Student: The target is an IS1595 family transposase from Alphaproteobacteria: MSVLSKPYFHDEEAAFAFVEGIIWNGEPSCPHCGVVGRAYALKNVRSKPSKKHPEGVVRHGLKKCGACRGQFTVRKGTIFEESHLEMHKWLQAIYLMCASKKGISALQLQRTLEVQYNTAWFLAHRIREAMRSG

The starting nanobody, numbered sequentially along its chain, is: QVQLVESGGGLVQPGGSLRLSCVDSRSIFGLASTNWYRQAPGKERELVAALSPGGRTDYADSVKGRFTISRDNAKNTVYLQMRDLKPEDTAVYYCNLAFEALGASGPWGQGTQVTVSS

Predicted starting complex, target first:
């Protein structure tokens, strides 16, 4: 079975759910105040309109803390911090780098994920750094 | 929740063989290393074998050449094949997933007992 056929490699909502399940194990931790288990999902939130997306885009994985009222996603405080790349592409990058016995170049990531080279270099750098600590 | 179920342990004579299984209900072996650990009474838990998502393997020196880790993705199962077992291999064996890129790992299960005794 191909691992890349899993929904979390292609569906952004599934990708967020997958990452949340791994990092939070069912109990989101607010990155702003540290309280666990009081965050709730904000559904059907969209970004402001843009030329590419006149309707805005769905803001996946958005949570609001019931204690401090701050908003966040699983990106805050993690390897995904301040990245605008889709979560499902992040997961593909992680898979490709973890699955390769020889490693994979930023150029190969660029071609496979169809992203700009600087994005591929950024992904590779962050993923290698995360895997170095142990 | 991550749930790993270890099985395949038992009582075996020195020189014998056992195959341990680790089943993951979420089918996530492709994003994590699967590690086999063991813990003998009164000792620290120690890493025995590791399998990366890409198929790289690593073994503790004490088991190298005798133990083989492998994966069957269709069954969502990682195996530890143990051959030429010795009394010092007696321990509870655990599997655990490590998501190094995400800084996370799964919880420990109850493990499976391996006893090597004449």
């Amino acid at each position: 079975m191909s691992v890349l056929s899993k929904p979390y490699f292609h569906d952004e909502e599934a990708a967020f759910a997958f990452v949340e399940g791994i990092i939070w194990n069912g109990e989101p931790s607010c990155p702003h105040c540290g309280v666990v288990g009081r965050a709730y999902a904000l559904k059907n939130v969209r970004s402001k309109p843009s030329k590419k997306h006149p309707e805005g885009v769905v803001r996946h994985g958005l949570k609001k803390c019931g204690a401090c009222r701050g908003q966040f996603t699983v990106r805050k405080g993690t390897i995904f911090e301040e990245s605008h790349l889709e979560m499902h592409k992040w997961l593909q990058a992680i898979y490709l780098m973890c699955a390769s016995k020889k490693g994979i170049s930023a150029l190969q990531l660029q071609r496979t994920l169809e992203v700009q080279y600087n994005t591929a270099w950024f992904l590779a750098h962050r993923i290698r750094e995360a895997m170095r600590s142990g | 929740q991550v749930q790993l179920v270890e099985s395949g342990g038992g009582l075996v004579q020195p020189g014998g063989s056992l195959r341990l299984s680790c089943v993951d209900s979420r089918s996530i072996f492709g994003l994590a290393s699967t590690n086999w650990y063991r813990q003998a009474p009164g000792k620290e838990r120690e890493l025995v074998a590791a399998l990366s998502p890409g198929g790289r393997t690593d073994y503790a020196d004490s088991v190298k050449g005798r133990f083989t880790i492998s994966r069957d993705n269709a069954k969502n199962t990682v195996y530890l094949q143990m051959r030429d077992l010795k009394p010092e291999d007696t321990a509870v064996y655990y599997c655990n997933l490590a998501f190094e890129a995400l800084g996370a790992s799964g919880p420990w299960g109850q493990g499976t007992q391996v006893t090597v005794s004449s």

All the structures and binding effects we discuss are computed rather than measured.

What does the binder mutation L31A do in the first trial?

Tutor: It is expected to reduce affinity, so the starting design stays as the parent. L31, in CDR1, rests against target F18, I94 and Y95. The alanine variant cannot be placed reliably, but a lone methyl group probably leaves that hydrophobic patch underfilled.

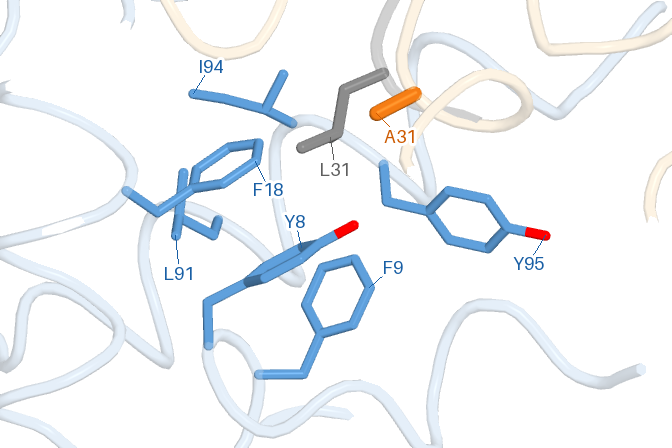
L31A laid onto the parent's pose near target F18, I94 and Y95, with the old side chain gray, the new one orange and target residues blue. Here and below, any dashes link polar atoms that lie close in one sampled model; the text goes by what most predictions agree on, which may be fewer bonds.

Student: What about G55Q with A101M?

Tutor: The pair is predicted to be harmful and is dropped. In the parent, G55 in CDR2 grazes target K101, and A101 in CDR3 sits against target I94. Larger side chains might crowd either spot, but the variant has no trustworthy pose, and neither mutation can be singled out.

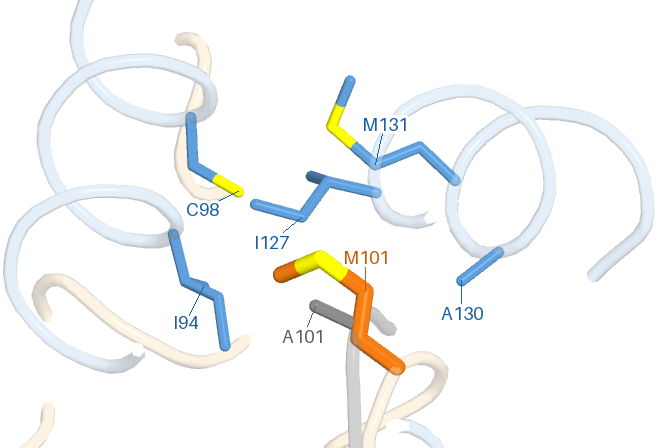
A101M with target I94, C98, I127, A130 and M131.

Student: How does L102F fare?

Tutor: The modelled interaction gets weaker, so leucine stays. This CDR3 residue lies against target I22 and F80, and where the phenylalanine would sit is uncertain. Both are hydrophobic, which suggests that shape matters here and a rigid ring fits less well.

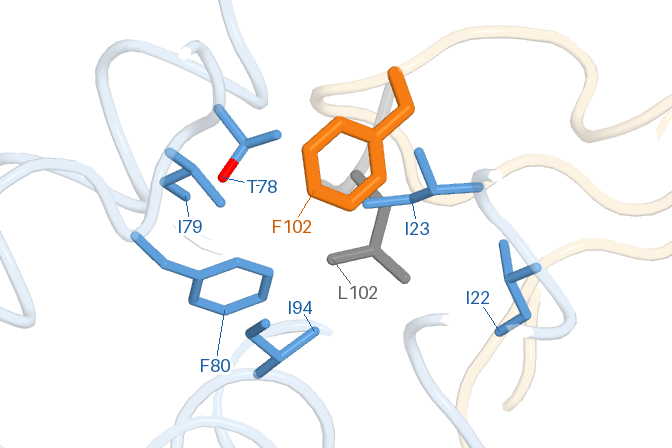
L102F with target I22, I23, I79 and F80.

Student: And S27E?

Tutor: It is expected to enhance affinity, and the variant becomes the parent. S27 in CDR1 only brushes target K6 and Y8. Glutamate is longer and negatively charged, and it both lies along K6 and forms a salt bridge with it, which likely explains the gain.

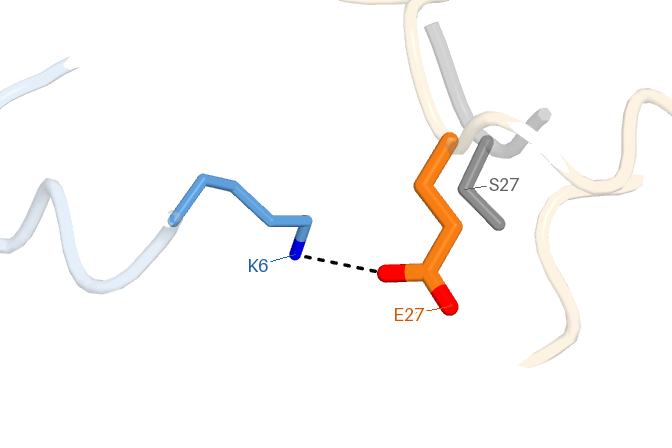
S27E with target K6.

Student: What happens with R26L, I28L and L102K together?

Tutor: The modelled interaction gets much weaker, and none is kept. In the parent's CDR1, R26 skims target Y8 and I28 meets target F18, while L102 covers target I22 and F80. No dependable pose emerges for the variant. Putting a charged lysine on a hydrophobic patch is a plausible cost, though the other mutations may contribute.

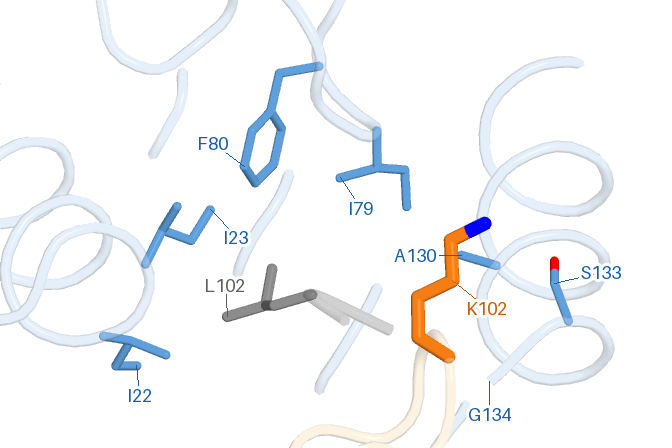
L102K laid onto the parent's pose near target I22, I23, I79 and F80.

Student: What comes of I28Y with G30I?

Tutor: They are predicted to be helpful, and both CDR1 mutations enter the parent. Y28 keeps the contact that isoleucine makes with target F18 and also reaches I22. G30 hardly meets target Y95 and C98, whereas I30 settles against target V3 and F9. The added hydrophobic contact seems to outweigh binder E27 losing its packing against target K6, but the credit cannot be divided between the two mutations.

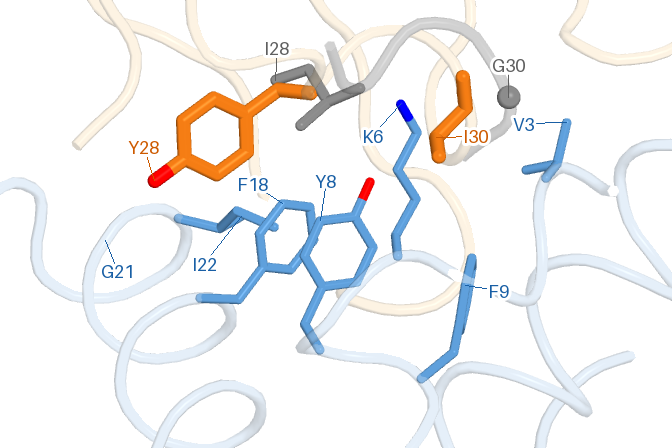
G30I and I28Y with target V3, F9, F18 and I22.

Student: How about P53S with F99G?

Tutor: This pair is expected to reduce affinity sharply, so the parent stands. P53 in CDR2 leans on target C98, and F99 in CDR3 on target I22. The variant's placement is unresolved. Both mutations remove nonpolar surface and can loosen a loop, so either could be responsible.

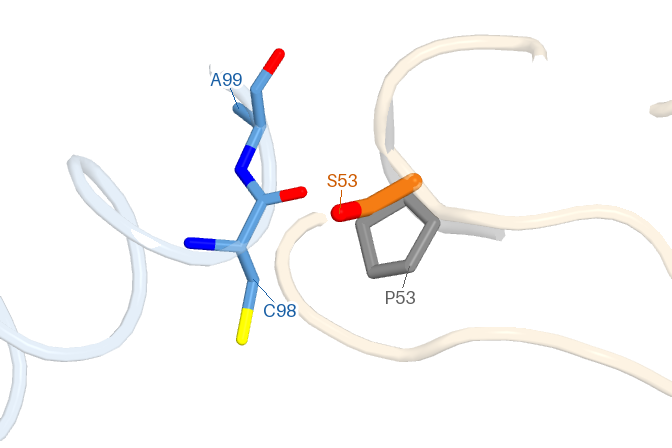
P53S laid onto the parent's pose beside target C98 and A99.

Student: What does G103L do?

Tutor: It is predicted to be very harmful, and glycine stays. G103 in CDR3 has no consistent target contact, while leucine gains one with target A130, so the contacts do not explain the result. Perhaps the loop needs a backbone shape that glycine adopts more easily.

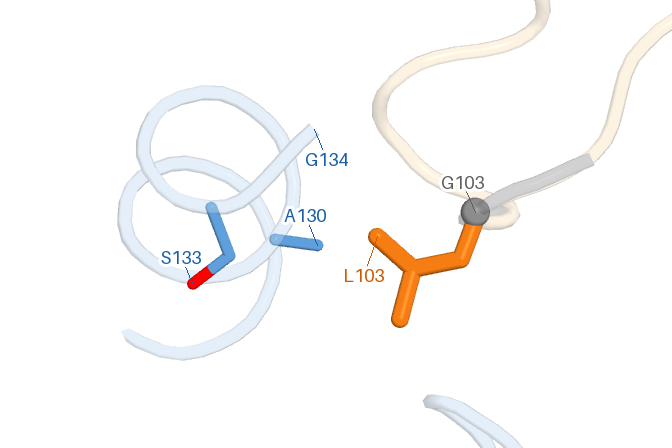
G103L with target A130, S133 and G134.

Student: And the combination of I30S, L31T and E100L?

Tutor: A large drop in affinity is expected, so it is set aside. S30 only grazes target V3 and Y95, giving up the packing of I30 against V3 and F9. T31 keeps target Y95 but trades F18 and I94 for V3, F9 and a hydrogen bond to Y8. In CDR3, L100 retains the glutamate's contact with target M131 and adds C98.

The whole binder shifts as well: its P53 picks up target Y95, its F99 picks up target F18, and its A101 leaves target I94. Small polar residues may anchor CDR1 poorly on this nonpolar surface, although the trial isolates no single mutation.

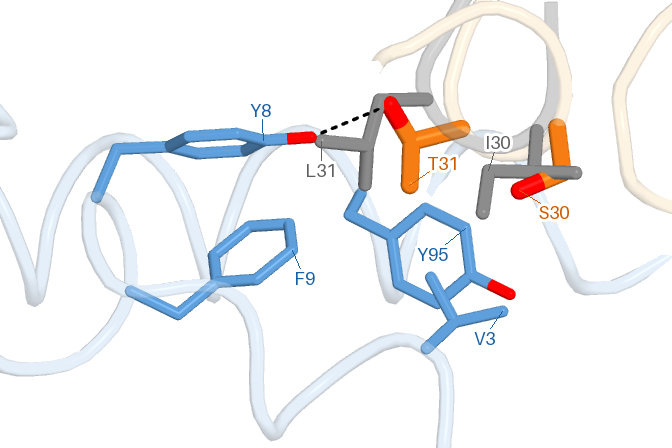
L31T and I30S with target V3, Y8, F9 and Y95, with the parent laid onto the new pose.

Student: What is the prediction for A104S?

Tutor: The modelled interaction gets weaker, so alanine is retained. Either residue at this CDR3 position makes only glancing contact with target I22, which leaves the loss unexplained.

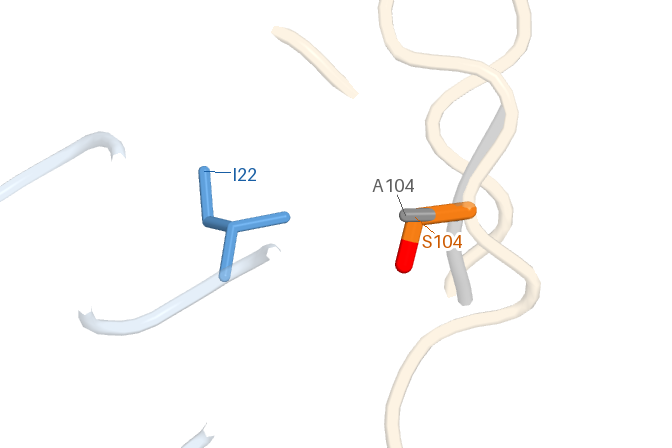
A104S with target I22.

Student: How do Y28R and A101M do together?

Tutor: They are predicted to be strongly harmful, and neither is carried forward. R28 still meets target F18 but loses I22. A101 touches target I94 and M131 in this parent, and methionine extends that to C98 and A130. Elsewhere, binder E27 regains its packing against target K6 and L102 reaches target I23, while E100 loses target M131.

Losing the aromatic ring could matter, as could crowding by methionine. Both trials containing A101M fare worse, but neither tests it alone.

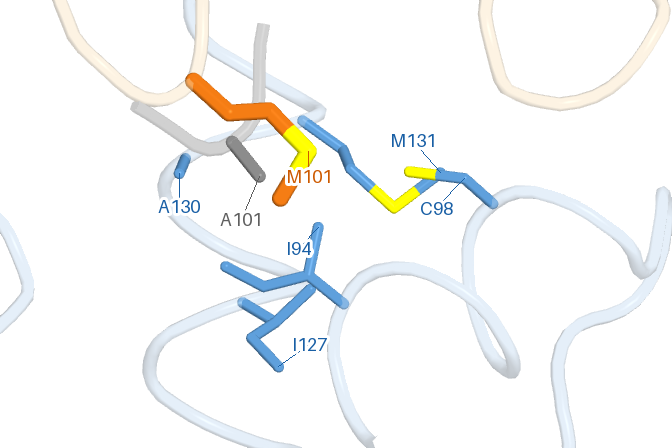
A101M among target I94, C98, I127, A130 and M131.

Student: What about G54D?

Tutor: It is predicted to be harmless but no real help, so the parent is unchanged. G54 in CDR2 forms a backbone-to-backbone hydrogen bond with target C98. Aspartate preserves it and adds packing against target A99 and K101, and binder E27 again lies along target K6. The cost of partly burying a charge may offset those additions.

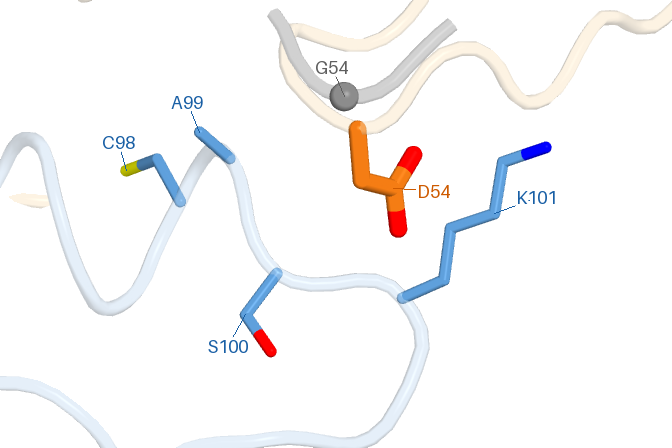
G54D with target C98, A99, S100 and K101.

Student: And L31I?

Tutor: Expected affinity stays about the same, and the parent keeps leucine. Isoleucine covers the same target residues, F18, I94 and Y95, while binder E27 recovers its packing against target K6. The patch apparently accepts either shape of a hydrophobic side chain this size.

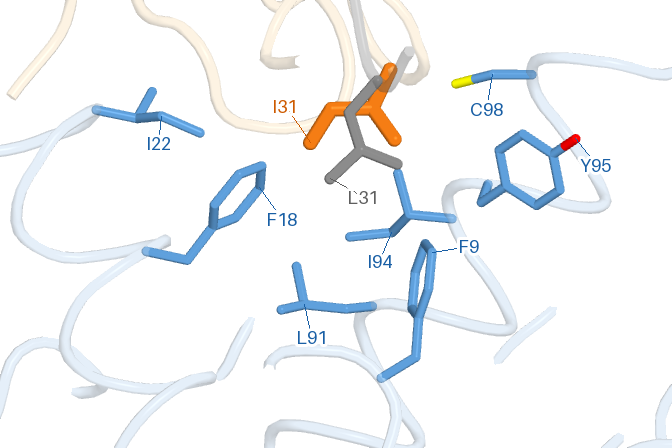
L31I with target F18, L91, I94 and Y95.

Student: What happens when I30V, L31I and G54N are combined?

Tutor: The modelled interaction gets stronger, making this variant the parent. V30 keeps target V3 and exchanges F9 for Y95, and I31 holds the same contacts as leucine. N54 retains the backbone hydrogen bond to target C98 and adds A99 and K101, as aspartate does but without a charge. Since L31I alone changes little, the gain may come from position 30, position 54 or the combination.

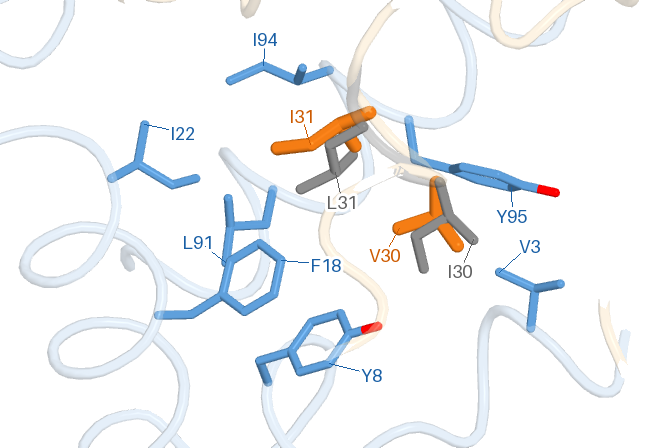
L31I and I30V with target V3, F18, I94 and Y95.

Student: How about I31V, F99Y and A104P?

Tutor: They are expected to reduce affinity greatly and are discarded. In the parent, I31 sits against target F18, I94 and Y95, F99 meets target I22, and A104 brushes target I22 and I23. The variant cannot be positioned with confidence. Valine may underfill its patch, tyrosine's hydroxyl may be awkward to bury, or proline may distort CDR3.

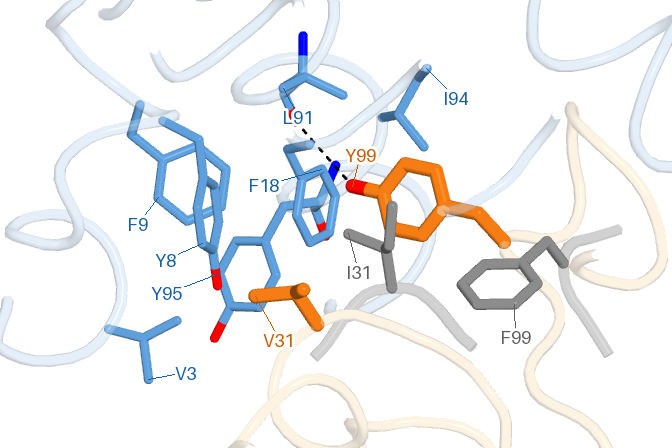
I31V and F99Y with target F18, L91, I94 and Y95.

Student: Which design comes out best overall?

Tutor: The current parent, which carries S27E, I28Y, G30V, L31I and G54N. Its modelled interaction is much stronger than that of the starting design, and its interface is predicted with confidence.

Its sequence is: QVQLVESGGGLVQPGGSLRLSCVDSREYFVIASTNWYRQAPGKERELVAALSPNGRTDYADSVKGRFTISRDNAKNTVYLQMRDLKPEDTAVYYCNLAFEALGASGPWGQGTQVTVSS

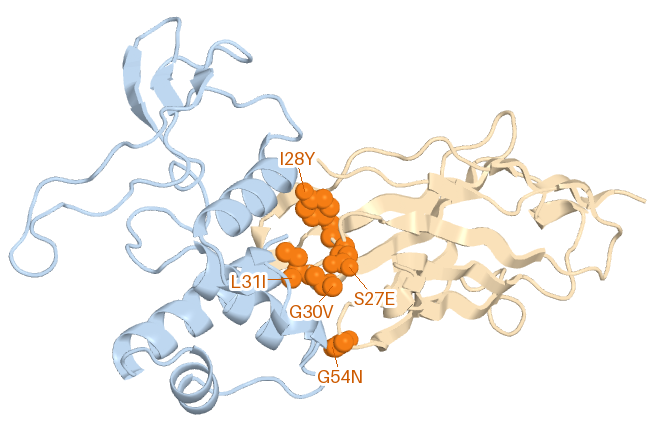
The whole final complex, with the target pale blue, the binder pale orange and side chains that differ from the start as orange spheres.

Student: So what does this target want from a binder?

Tutor: The predictions favor closely fitted hydrophobic contact, supported by a few polar interactions. In CDR1, that means glutamate at 27 for target K6, an aromatic ring at 28 across target F18 and I22, and a branched hydrophobic residue at 30 against target V3. Position 31 does best with leucine or isoleucine on target F18, I94 and Y95.

In CDR2, they favor keeping P53 and the backbone hydrogen bond from position 54, both to target C98, with room for asparagine at 54. In CDR3, they favor F99 on target I22, E100 on target M131, a small A101 on target I94 and M131, and L102 on target I22 and F80.

Single mutations argue against alanine at binder position 31, phenylalanine at 102, leucine at 103 and serine at 104. Combined mutations warn, less certainly, against replacing the hydrophobic anchors with charged or small polar residues, or enlarging A101. Extra contacts alone do not ensure better predicted affinity, especially in CDR3, where every variant tried fares worse than its parent.